Substitutions in a minibinder against ApaG

A phenylalanine on one strand of the target, the Co2+/Mg2+ efflux protein ApaG from a Saprospiraceae bacterium, lay where the first strand, helix and tail of a 69-residue minibinder converged. All structures and all effects on binding described here were computed by prediction, and none was measured.

Target sequence: MTSLTTKGVNVDIKVDFHTESDTDGRAGFIFIYHISIRNHNRFPVQLLSRHWRIFDSNGEVRYVDGEGVVGLQPIIEPDQIFDYSSFCNLSTELGTMSGTYTLENLHSGNLFEVDIPTFELATPAIMN

Starting binder sequence: MKVDAAIYKEDGKWYLRLEVQYEDGDRPDNTVYTFVTEEIDEDMTTEEIFDLLEELAEELGVDFEKDLV

This is the structural model for those sequences.
């Protein structure tokens, strides 16, 4: 459970471990993350793009940039929430994700960034 | 090729959205996106959703686990 508010937009994150995968003798650890984005502003916002930094405990870092949430650019009205879930594959049992969303203030047309707080991806085994 | 997915709610219904990115090495603006969206039941388990993602990805010619961004 991780939460952060930037410029009146709250990002709340919950992570679950889904499964270990084994494709062609390569181990993978697939996590599901659940994000709630709440707009506390008096203006509607539109989620235009996302930027992720993914750290795997083996030292590897990768970046994901994309339009909206998997191409979806939701408009979040004042006091409304947009919820979604997505997946991350790590080569190890431990890593982190962090990033930003770029939103548009639909009343002014101004773009602004909202922080996605760093959250941990960990299997139950490594957490104990 | 790269794949990503999201599960979200819209107008009281739940959806699964799959994105496939194709890279065309011959052109400077070389990313092409294909999207598939499927309505799903709210009570689908994580395992069931993952199975559906693998099925949809296979129909688009990608391996969801292998090609996940």
């Amino acid at each position: 459970m991780t939460s952060l508010t930037t410029k009146g937009v709250n990002v709340d994150i919950k992570v679950d471990f889904h499964t270990e995968s084994d494709t062609d003798g390569r181990a993978g650890f697939i996590f599901i993350y659940h994000i709630s984005i709440r707009n506390h502003n008096r203006f509607p916002v539109q989620l235009l793009s996302r930027h992720w930094r993914i750290f795997d405990s083996n030292g590897e870092v990768r970046y994901v940039d994309g339009e909206g949430v998997v191409g979806l650019q939701p408009i979040i009205e004042p006091d409304q929430i947009f919820d979604y879930s997505s997946f991350c594959n790590l080569s190890t049992e431990l890593g982190t994700m962090s990033g930003t969303y770029t939103l548009e203030n639909l009343h002014s047309g101004n773009l602004f960034e909202v922080d996605i707080p760093t959250f941990e991806l960990a299997t139950p085994a490594i957490m104990n | 090729m790269k794949v990503d997915a999201a599960i979200y709610k819209e107008d009281g219904k739940w959806y699964l959205r799959l994105e496939v990115q194709y890279e065309d090495g011959d052109r400077p603006d070389n990313t092409v996106y294909t999207f598939v969206t499927e309505e799903i039941d709210e009570d689908m388990t994580t395992e069931e959703i993952f199975d559906l993602l693998e099925e949809l990805a296979e129909e688009l010619g990608v391996d969801f686990e292998k090609d996940l961004v």

The binder's first strand formed backbone hydrogen bonds with target Ser85 and Ser86. Its helix covered that phenylalanine, Phe87, along with target His18, Ile30 and Ile32, while its sheet met the target loop from Val70 to Leu72 and formed a salt bridge with target Arg50. Each candidate was built on the current lead, the best design up to that point.

In terms of binding the target, p.Thr46Ile was predicted to make the binder superior to the starting design. Both side chains at this helix position rested against target His18 and Ile32. Isoleucine replaced a hydroxyl with extra hydrocarbon, which probably suited the ring and aliphatic surface there. This candidate became the current lead.

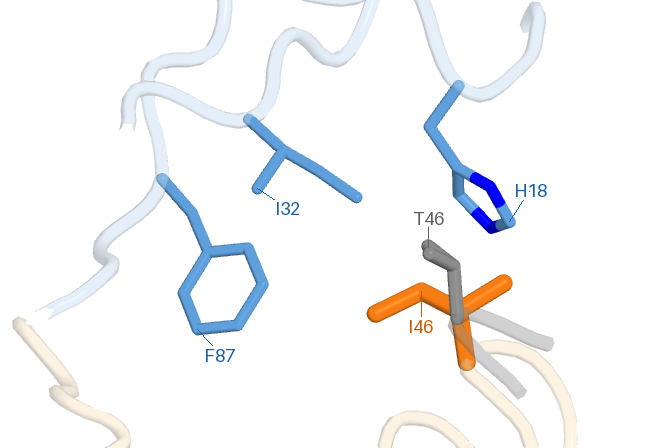
The p.Thr46Ile substitution, with the old side chain in gray, the new one in orange and target His18, Ile32 and Phe87 in blue. These views use one predicted model apiece and draw its polar contacts as dashes; the description keeps to bonds found in a majority of the models.

The set p.Tyr8Gln, p.Ile46Leu and p.Phe50Tyr underperformed the current lead by a wide predicted margin. In the lead, binder Tyr8 on the first strand touched target Leu72 and Phe82, while helix residues Ile46 and Phe50 together covered target His18, Ile30, Ile32 and Phe87. The candidate could not be placed reliably, so its contacts were unknown. Disturbing both hydrophobic patches may have been too much, but no single substitution could be blamed, and all were dropped.

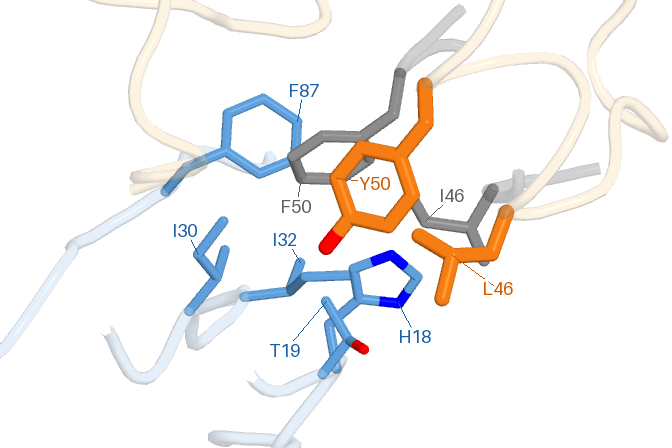
The p.Ile46Leu and p.Phe50Tyr substitutions laid onto the earlier pose, near target His18, Ile30, Ile32 and Phe87.

The p.Tyr8Phe candidate's modelled grip on the target was about as tight as before. Phenylalanine kept the contacts that tyrosine had made with target Leu72 and Phe82, suggesting that the ring did the work and the hydroxyl added little. The lead kept Tyr8.

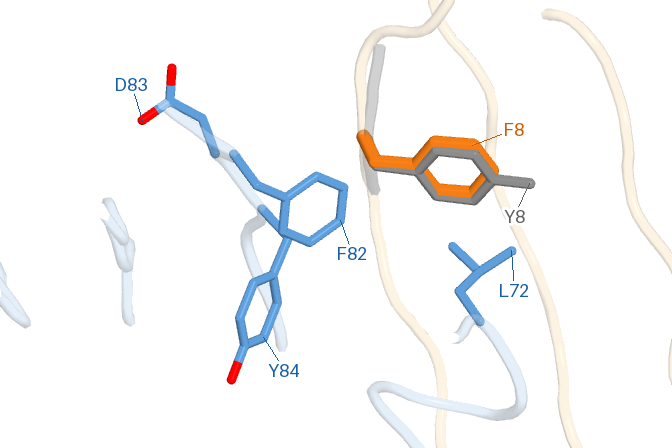
The p.Tyr8Phe substitution beside target Leu72, Phe82, Asp83 and Tyr84.

Together, p.Lys2Asp, p.Glu19Asn and p.Lys66Leu pushed predicted binding sharply downward. Binder position 2 lost a faint contact with target Tyr63. On the second strand, binder Glu19 had paired with target Arg50 and leaned on target Val70, whereas asparagine only grazed the valine. In the tail, binder position 66 traded target Thr23 and a salt bridge with Asp24 for target Ile30 and a backbone hydrogen bond to Asn89. The lost charge pairs were a plausible cause, though not isolated, and the set was discarded.

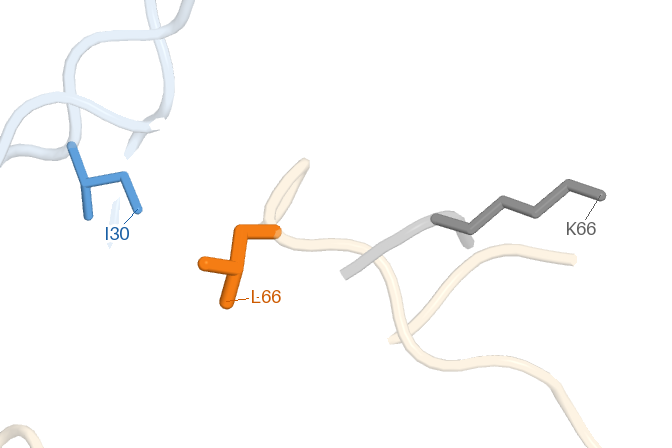
The p.Lys66Leu substitution near target Ile30, with the old binder laid onto the new pose.

With p.Phe50Leu, predicted affinity stayed near that of the current lead. The smaller helix residue still reached target His18 and Phe87 but let go of Ile30. Some tail contacts also disappeared, while binder Lys2 gained a hydrogen bond to the backbone of target Tyr63. An aromatic ring seemed dispensable here, but the substitution was not adopted.

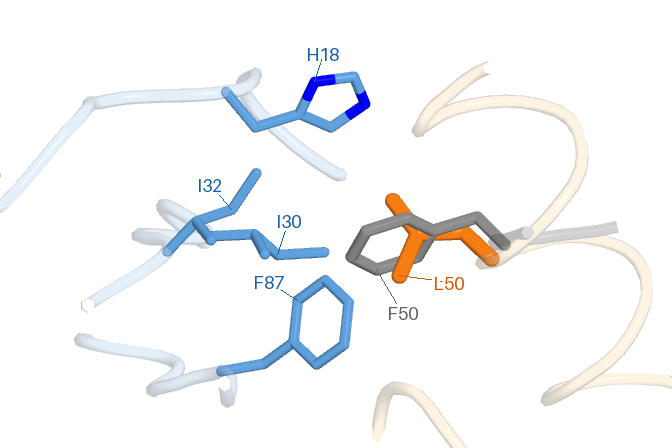
The p.Phe50Leu substitution among target His18, Ile30, Ile32 and Phe87.

For binding the target, p.Ala5Tyr with p.Phe35Tyr was expected to make the binder inferior to the current lead. On the first strand, binder Tyr5 kept alanine's contacts with target Ser86 and Phe87 and added a hydrogen bond to the latter's backbone. On the third strand, binder Tyr35 lay against target Val70 and Gly71, as phenylalanine had. The contacts did not explain the decline, though crowding at the strand junction was possible. Neither substitution was kept.

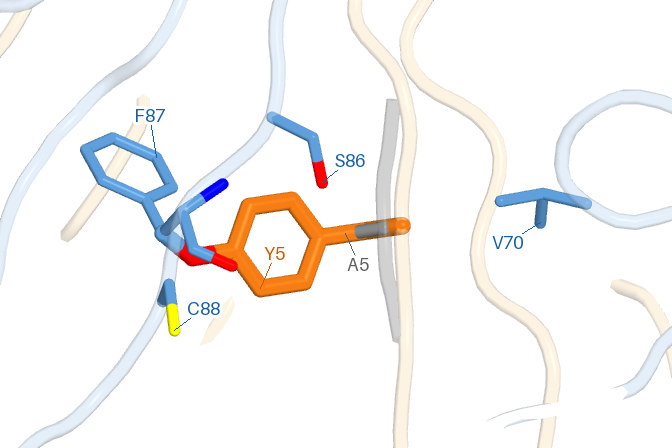
The p.Ala5Tyr substitution with target Val70, Ser86, Phe87 and Cys88.

The substitution p.Lys66Glu roughly matched the current lead in computed binding. The tail residue stayed against target Thr23, but its salt bridge moved from target Asp24 to Arg26, leaving it near the like charge of Asp24. With both charges on offer, this region apparently had little preference between lysine and glutamate. The lead was unchanged.

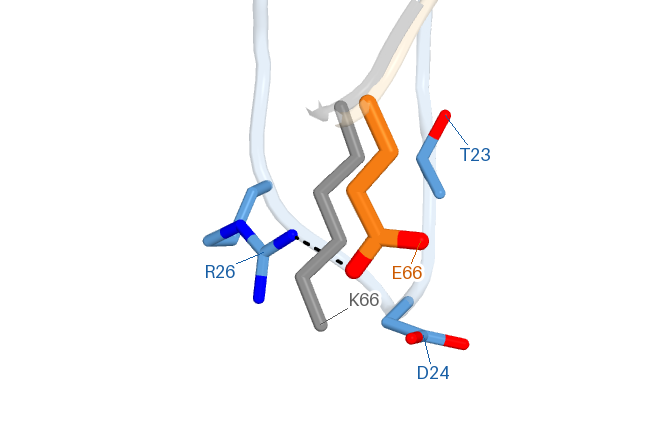
The p.Lys66Glu substitution near target Thr23, Asp24 and Arg26.

The candidate carrying p.Val36Lys and p.Asp67Asn had a tighter predicted grip than before. Neither position, on the third strand and in the tail respectively, touched the target consistently before or after. Elsewhere, binder Lys2 bonded to the backbone of target Tyr63 and binder Tyr33 met target Gly66, while binder Leu53 and Glu65 lost contacts. Any benefit was presumably indirect, perhaps through the more positive charge. Both substitutions were carried forward.

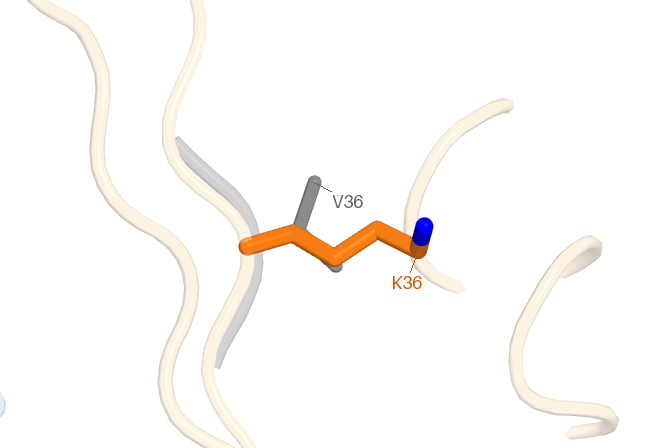
The p.Val36Lys substitution, with no target residue close enough to be drawn.

In combination, p.Ile7Val, p.Glu47Asp and p.Glu65Tyr moved predicted binding upward. Binder Val7 preserved the backbone pairing with target Ser85 but lost isoleucine's contact with target Phe87. Helix position 47 only brushed target His18 in either form. In the tail, binder Tyr65 settled against target Ile30, whereas glutamate had merely skimmed target Thr23. That hydrophobic contact was a reasonable explanation, although untested alone. All three entered the current lead.

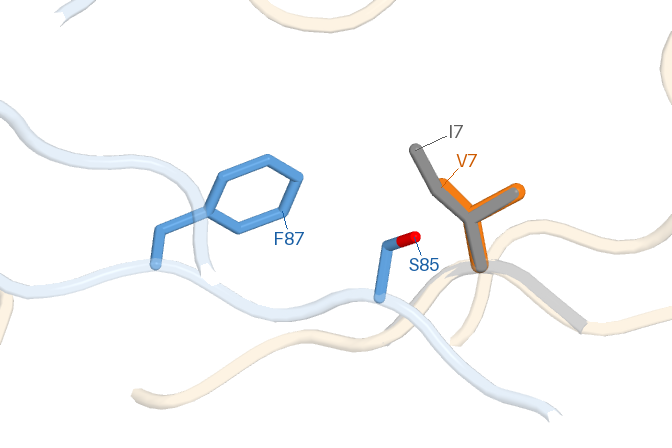
The p.Ile7Val substitution beside target Ser85 and Phe87.

With p.Thr37Gln and p.Lys66Asp, computed affinity diminished relative to the current lead. Binder position 37, on the third strand, had no stable contact in either form, and position 66 remained at the fringe of target Thr23. The contacts offered no reason for the loss, and the pair was set aside.

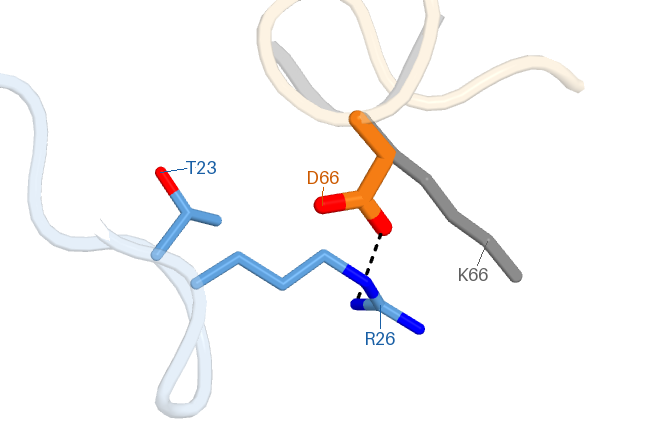
The p.Lys66Asp substitution near target Thr23 and Arg26.

As a binder, the candidate with p.Phe64Leu and p.Lys66Asp was predicted to be inferior to the current lead. Binder loop position 64 made no lasting target contact before or after, and binder Asp66 gained a salt bridge with target Arg26 where lysine had grazed target Thr23. A new charge pair thus guaranteed nothing. Aspartate may have suited the tail poorly, or the phenylalanine may have supported the binder's own fold. Neither change was retained.

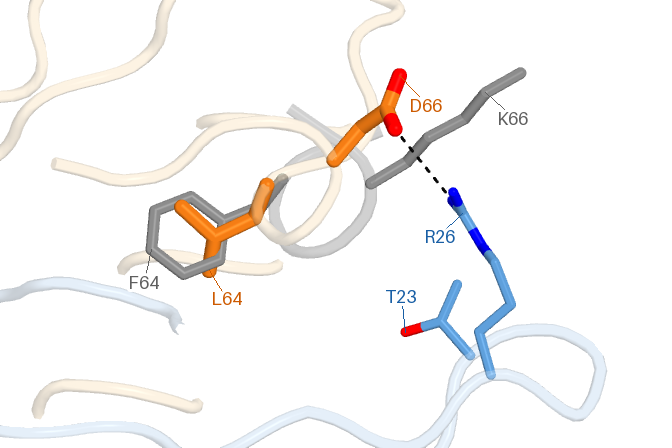
The p.Lys66Asp and p.Phe64Leu substitutions with target Thr23 and Arg26.

The substitution p.Tyr8Arg underperformed the current lead in predicted binding. Arginine kept target Phe82, exchanged target Leu72 for Val70 and bonded to the backbone of target Asp83. Meanwhile binder Asp4 lost target Val70 and Ser86, and binder Arg17 lost its hydrogen bond to the Val70 backbone. A long, charged chain seemed to fit this patch less well than an aromatic ring, so Tyr8 stayed.

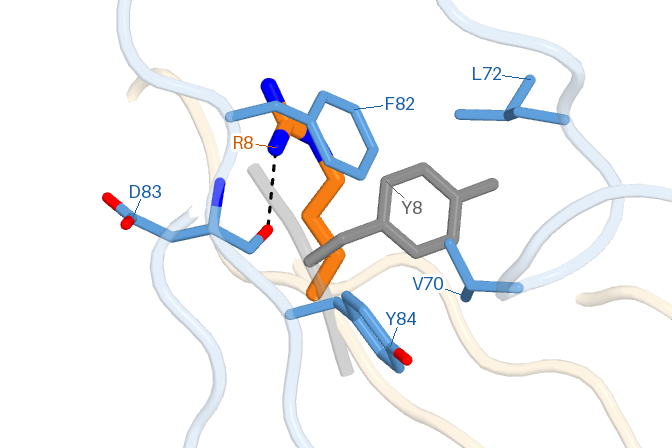
The p.Tyr8Arg substitution among target Val70, Leu72, Phe82 and Asp83.

The modelled grip of the p.Phe50Leu and p.Leu53Ala candidate was not appreciably tighter or looser than before. Binder Leu50 kept target Phe87 but gave up His18 and Ile30, and binder Ala53 no longer reached Phe87. Binder Asp47 gained a hydrogen bond to target His18, which may have compensated. This stretch of helix tolerated smaller side chains, but the lead stood.

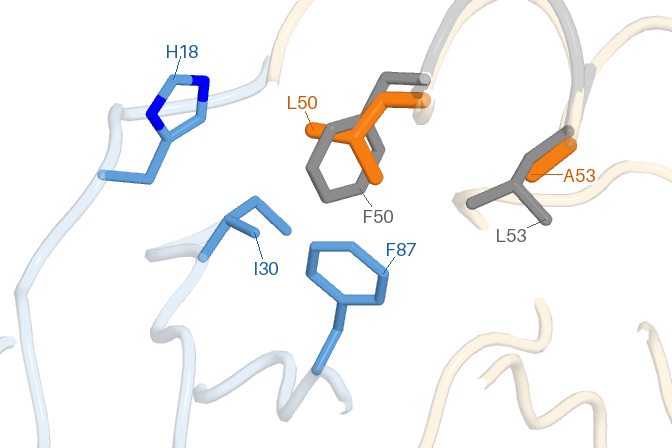
The p.Phe50Leu and p.Leu53Ala substitutions near target His18, Ile30 and Phe87.

Pairing p.Tyr8Phe with p.Thr37Gln pushed expected binding downward. Binder Phe8 held target Leu72 and Phe82 and added Tyr84, while binder position 37 stayed out of contact, so the interface showed no clear cause. Because p.Tyr8Phe alone had been neutral in an earlier lead, suspicion fell on glutamine, which generally favors strands less than threonine does. The pair was dropped.

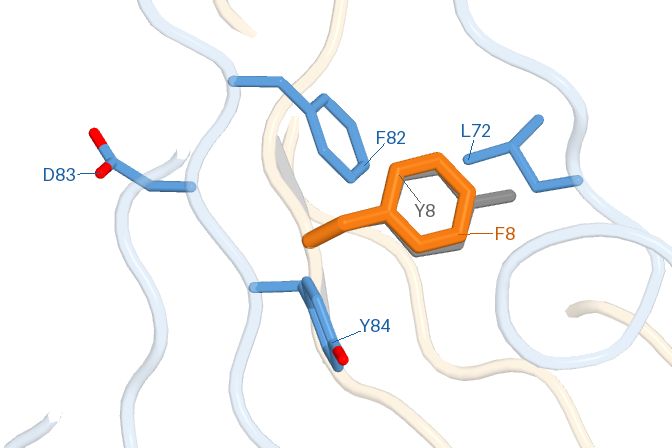
The p.Tyr8Phe substitution with target Leu72, Phe82 and Tyr84.

With p.Ala5Asp, predicted affinity fell far below that of the current lead. Aspartate kept alanine's backbone bond to target Ser86 and its contact with target Phe87, and even added hydrogen bonds to both. The likely cost was stripping water from a carboxylate beside a hydrophobic ring, which those bonds could not repay. The binder kept Ala5.

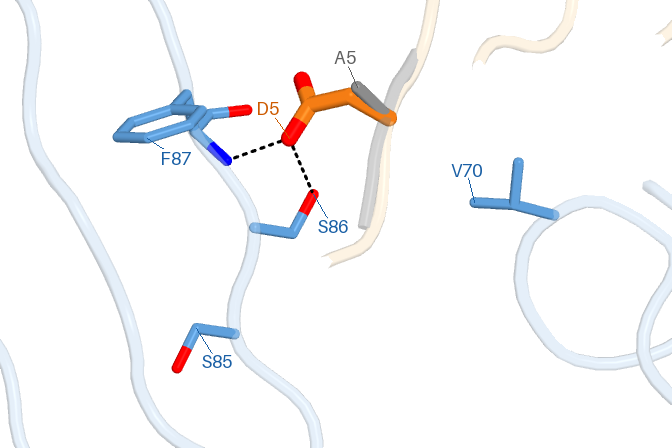
The p.Ala5Asp substitution beside target Val70, Ser85, Ser86 and Phe87.

In terms of computed binding, p.Tyr8Phe, p.Met44Ala and p.Phe50Leu left the binder on par with the current lead. Binder Phe8 retained target Leu72 but not Phe82, binder Leu50 retained only target Phe87, and binder loop position 44 remained away from the interface. New contacts from binder Asp47 to target His18, and from binder Ile49 and Leu68 to target Phe87, perhaps offset the losses. The set was not adopted.

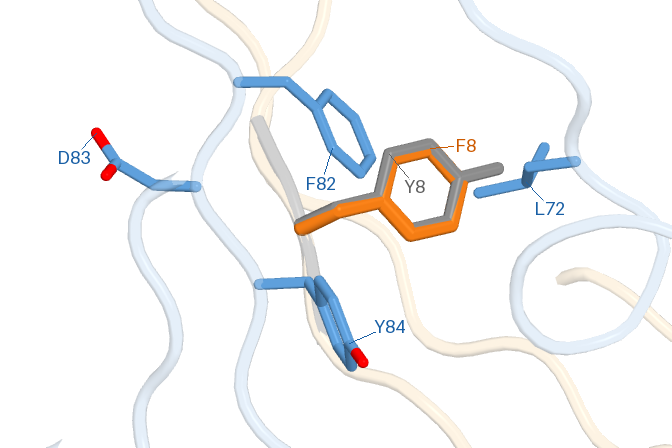
The p.Tyr8Phe substitution near target Leu72, Phe82, Asp83 and Tyr84.

The substitution p.Glu19Arg greatly underperformed the current lead in the prediction. Binder Glu19 had formed a salt bridge with target Arg50 and rested on target Val70. Arginine lost both and set a positive charge beside Arg50, while binder Asp4 lost its hold on target Val70 and Ser86. Repulsion in place of attraction was the probable cause, and the candidate was discarded.

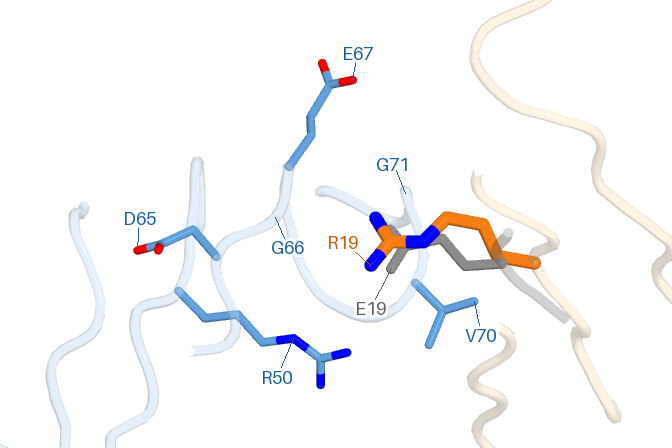
The p.Glu19Arg substitution with target Arg50, Asp65, Glu67 and Val70.

The p.Glu19His candidate's predicted grip was looser than the current lead's. Histidine preserved the contact with target Val70 but not the salt bridge with target Arg50, and binder Gln21 lost a hydrogen bond to the backbone of target Asp65. A mostly neutral residue cost less than arginine had, consistent with a preference for negative charge here. The binder kept Glu19.

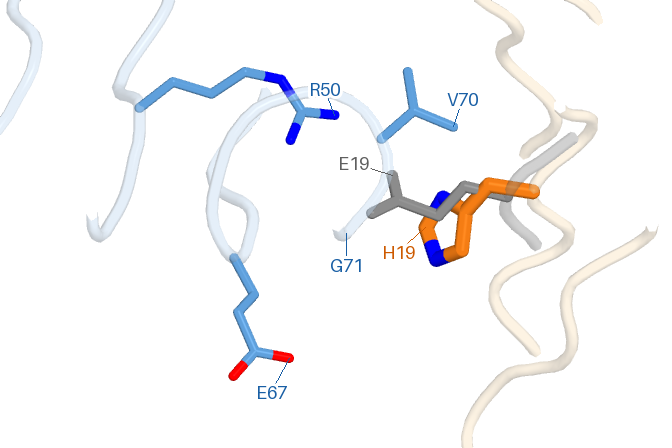
The p.Glu19His substitution with target Arg50, Glu67, Val70 and Gly71.

The best design overall carried p.Ile7Val, p.Val36Lys, p.Thr46Ile, p.Glu47Asp, p.Glu65Tyr and p.Asp67Asn. It was predicted to bind far better than the starting design, and its interface was modelled with confidence.

Final binder sequence: MKVDAAVYKEDGKWYLRLEVQYEDGDRPDNTVYTFKTEEIDEDMTIDEIFDLLEELAEELGVDFYKNLV

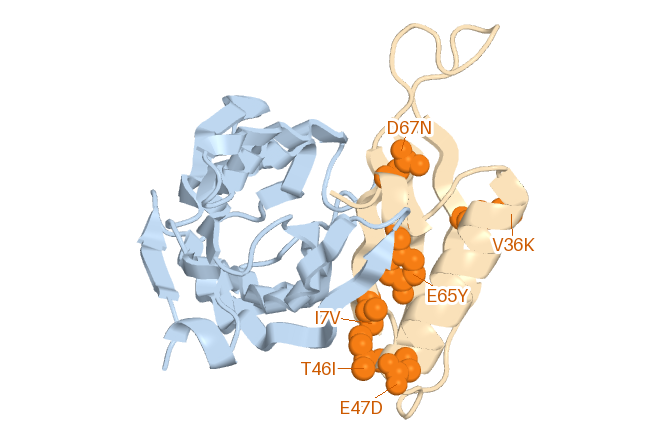
The whole final complex, with the target in pale blue, the binder in pale orange and the side chains that differ from the start as orange spheres.

The predictions favored a binder whose first strand paired with target Ser85 and Ser86, with a small nonpolar residue at binder position 5 against target Phe87 and an aromatic ring at binder position 8 against target Leu72 and Phe82. They favored glutamate at binder position 19, joining binder Asp4 opposite target Arg50, and isoleucine over threonine at binder position 46, against target His18 and Ile32. Binder positions 50 and 53 accepted smaller nonpolar residues. Binder Tyr65 against target Ile30, and binder Lys36 and Asn67 outside the interface, were favored only as members of sets.

The clearest things to avoid were a negative charge at binder position 5, arginine at position 8, and loss or reversal of the charge at position 19. Binder Gln37 and Asp66 were also suspect, as was Tyr5, though each was seen only in combination. Extra hydrogen bonds or salt bridges did not by themselves signal better predicted binding.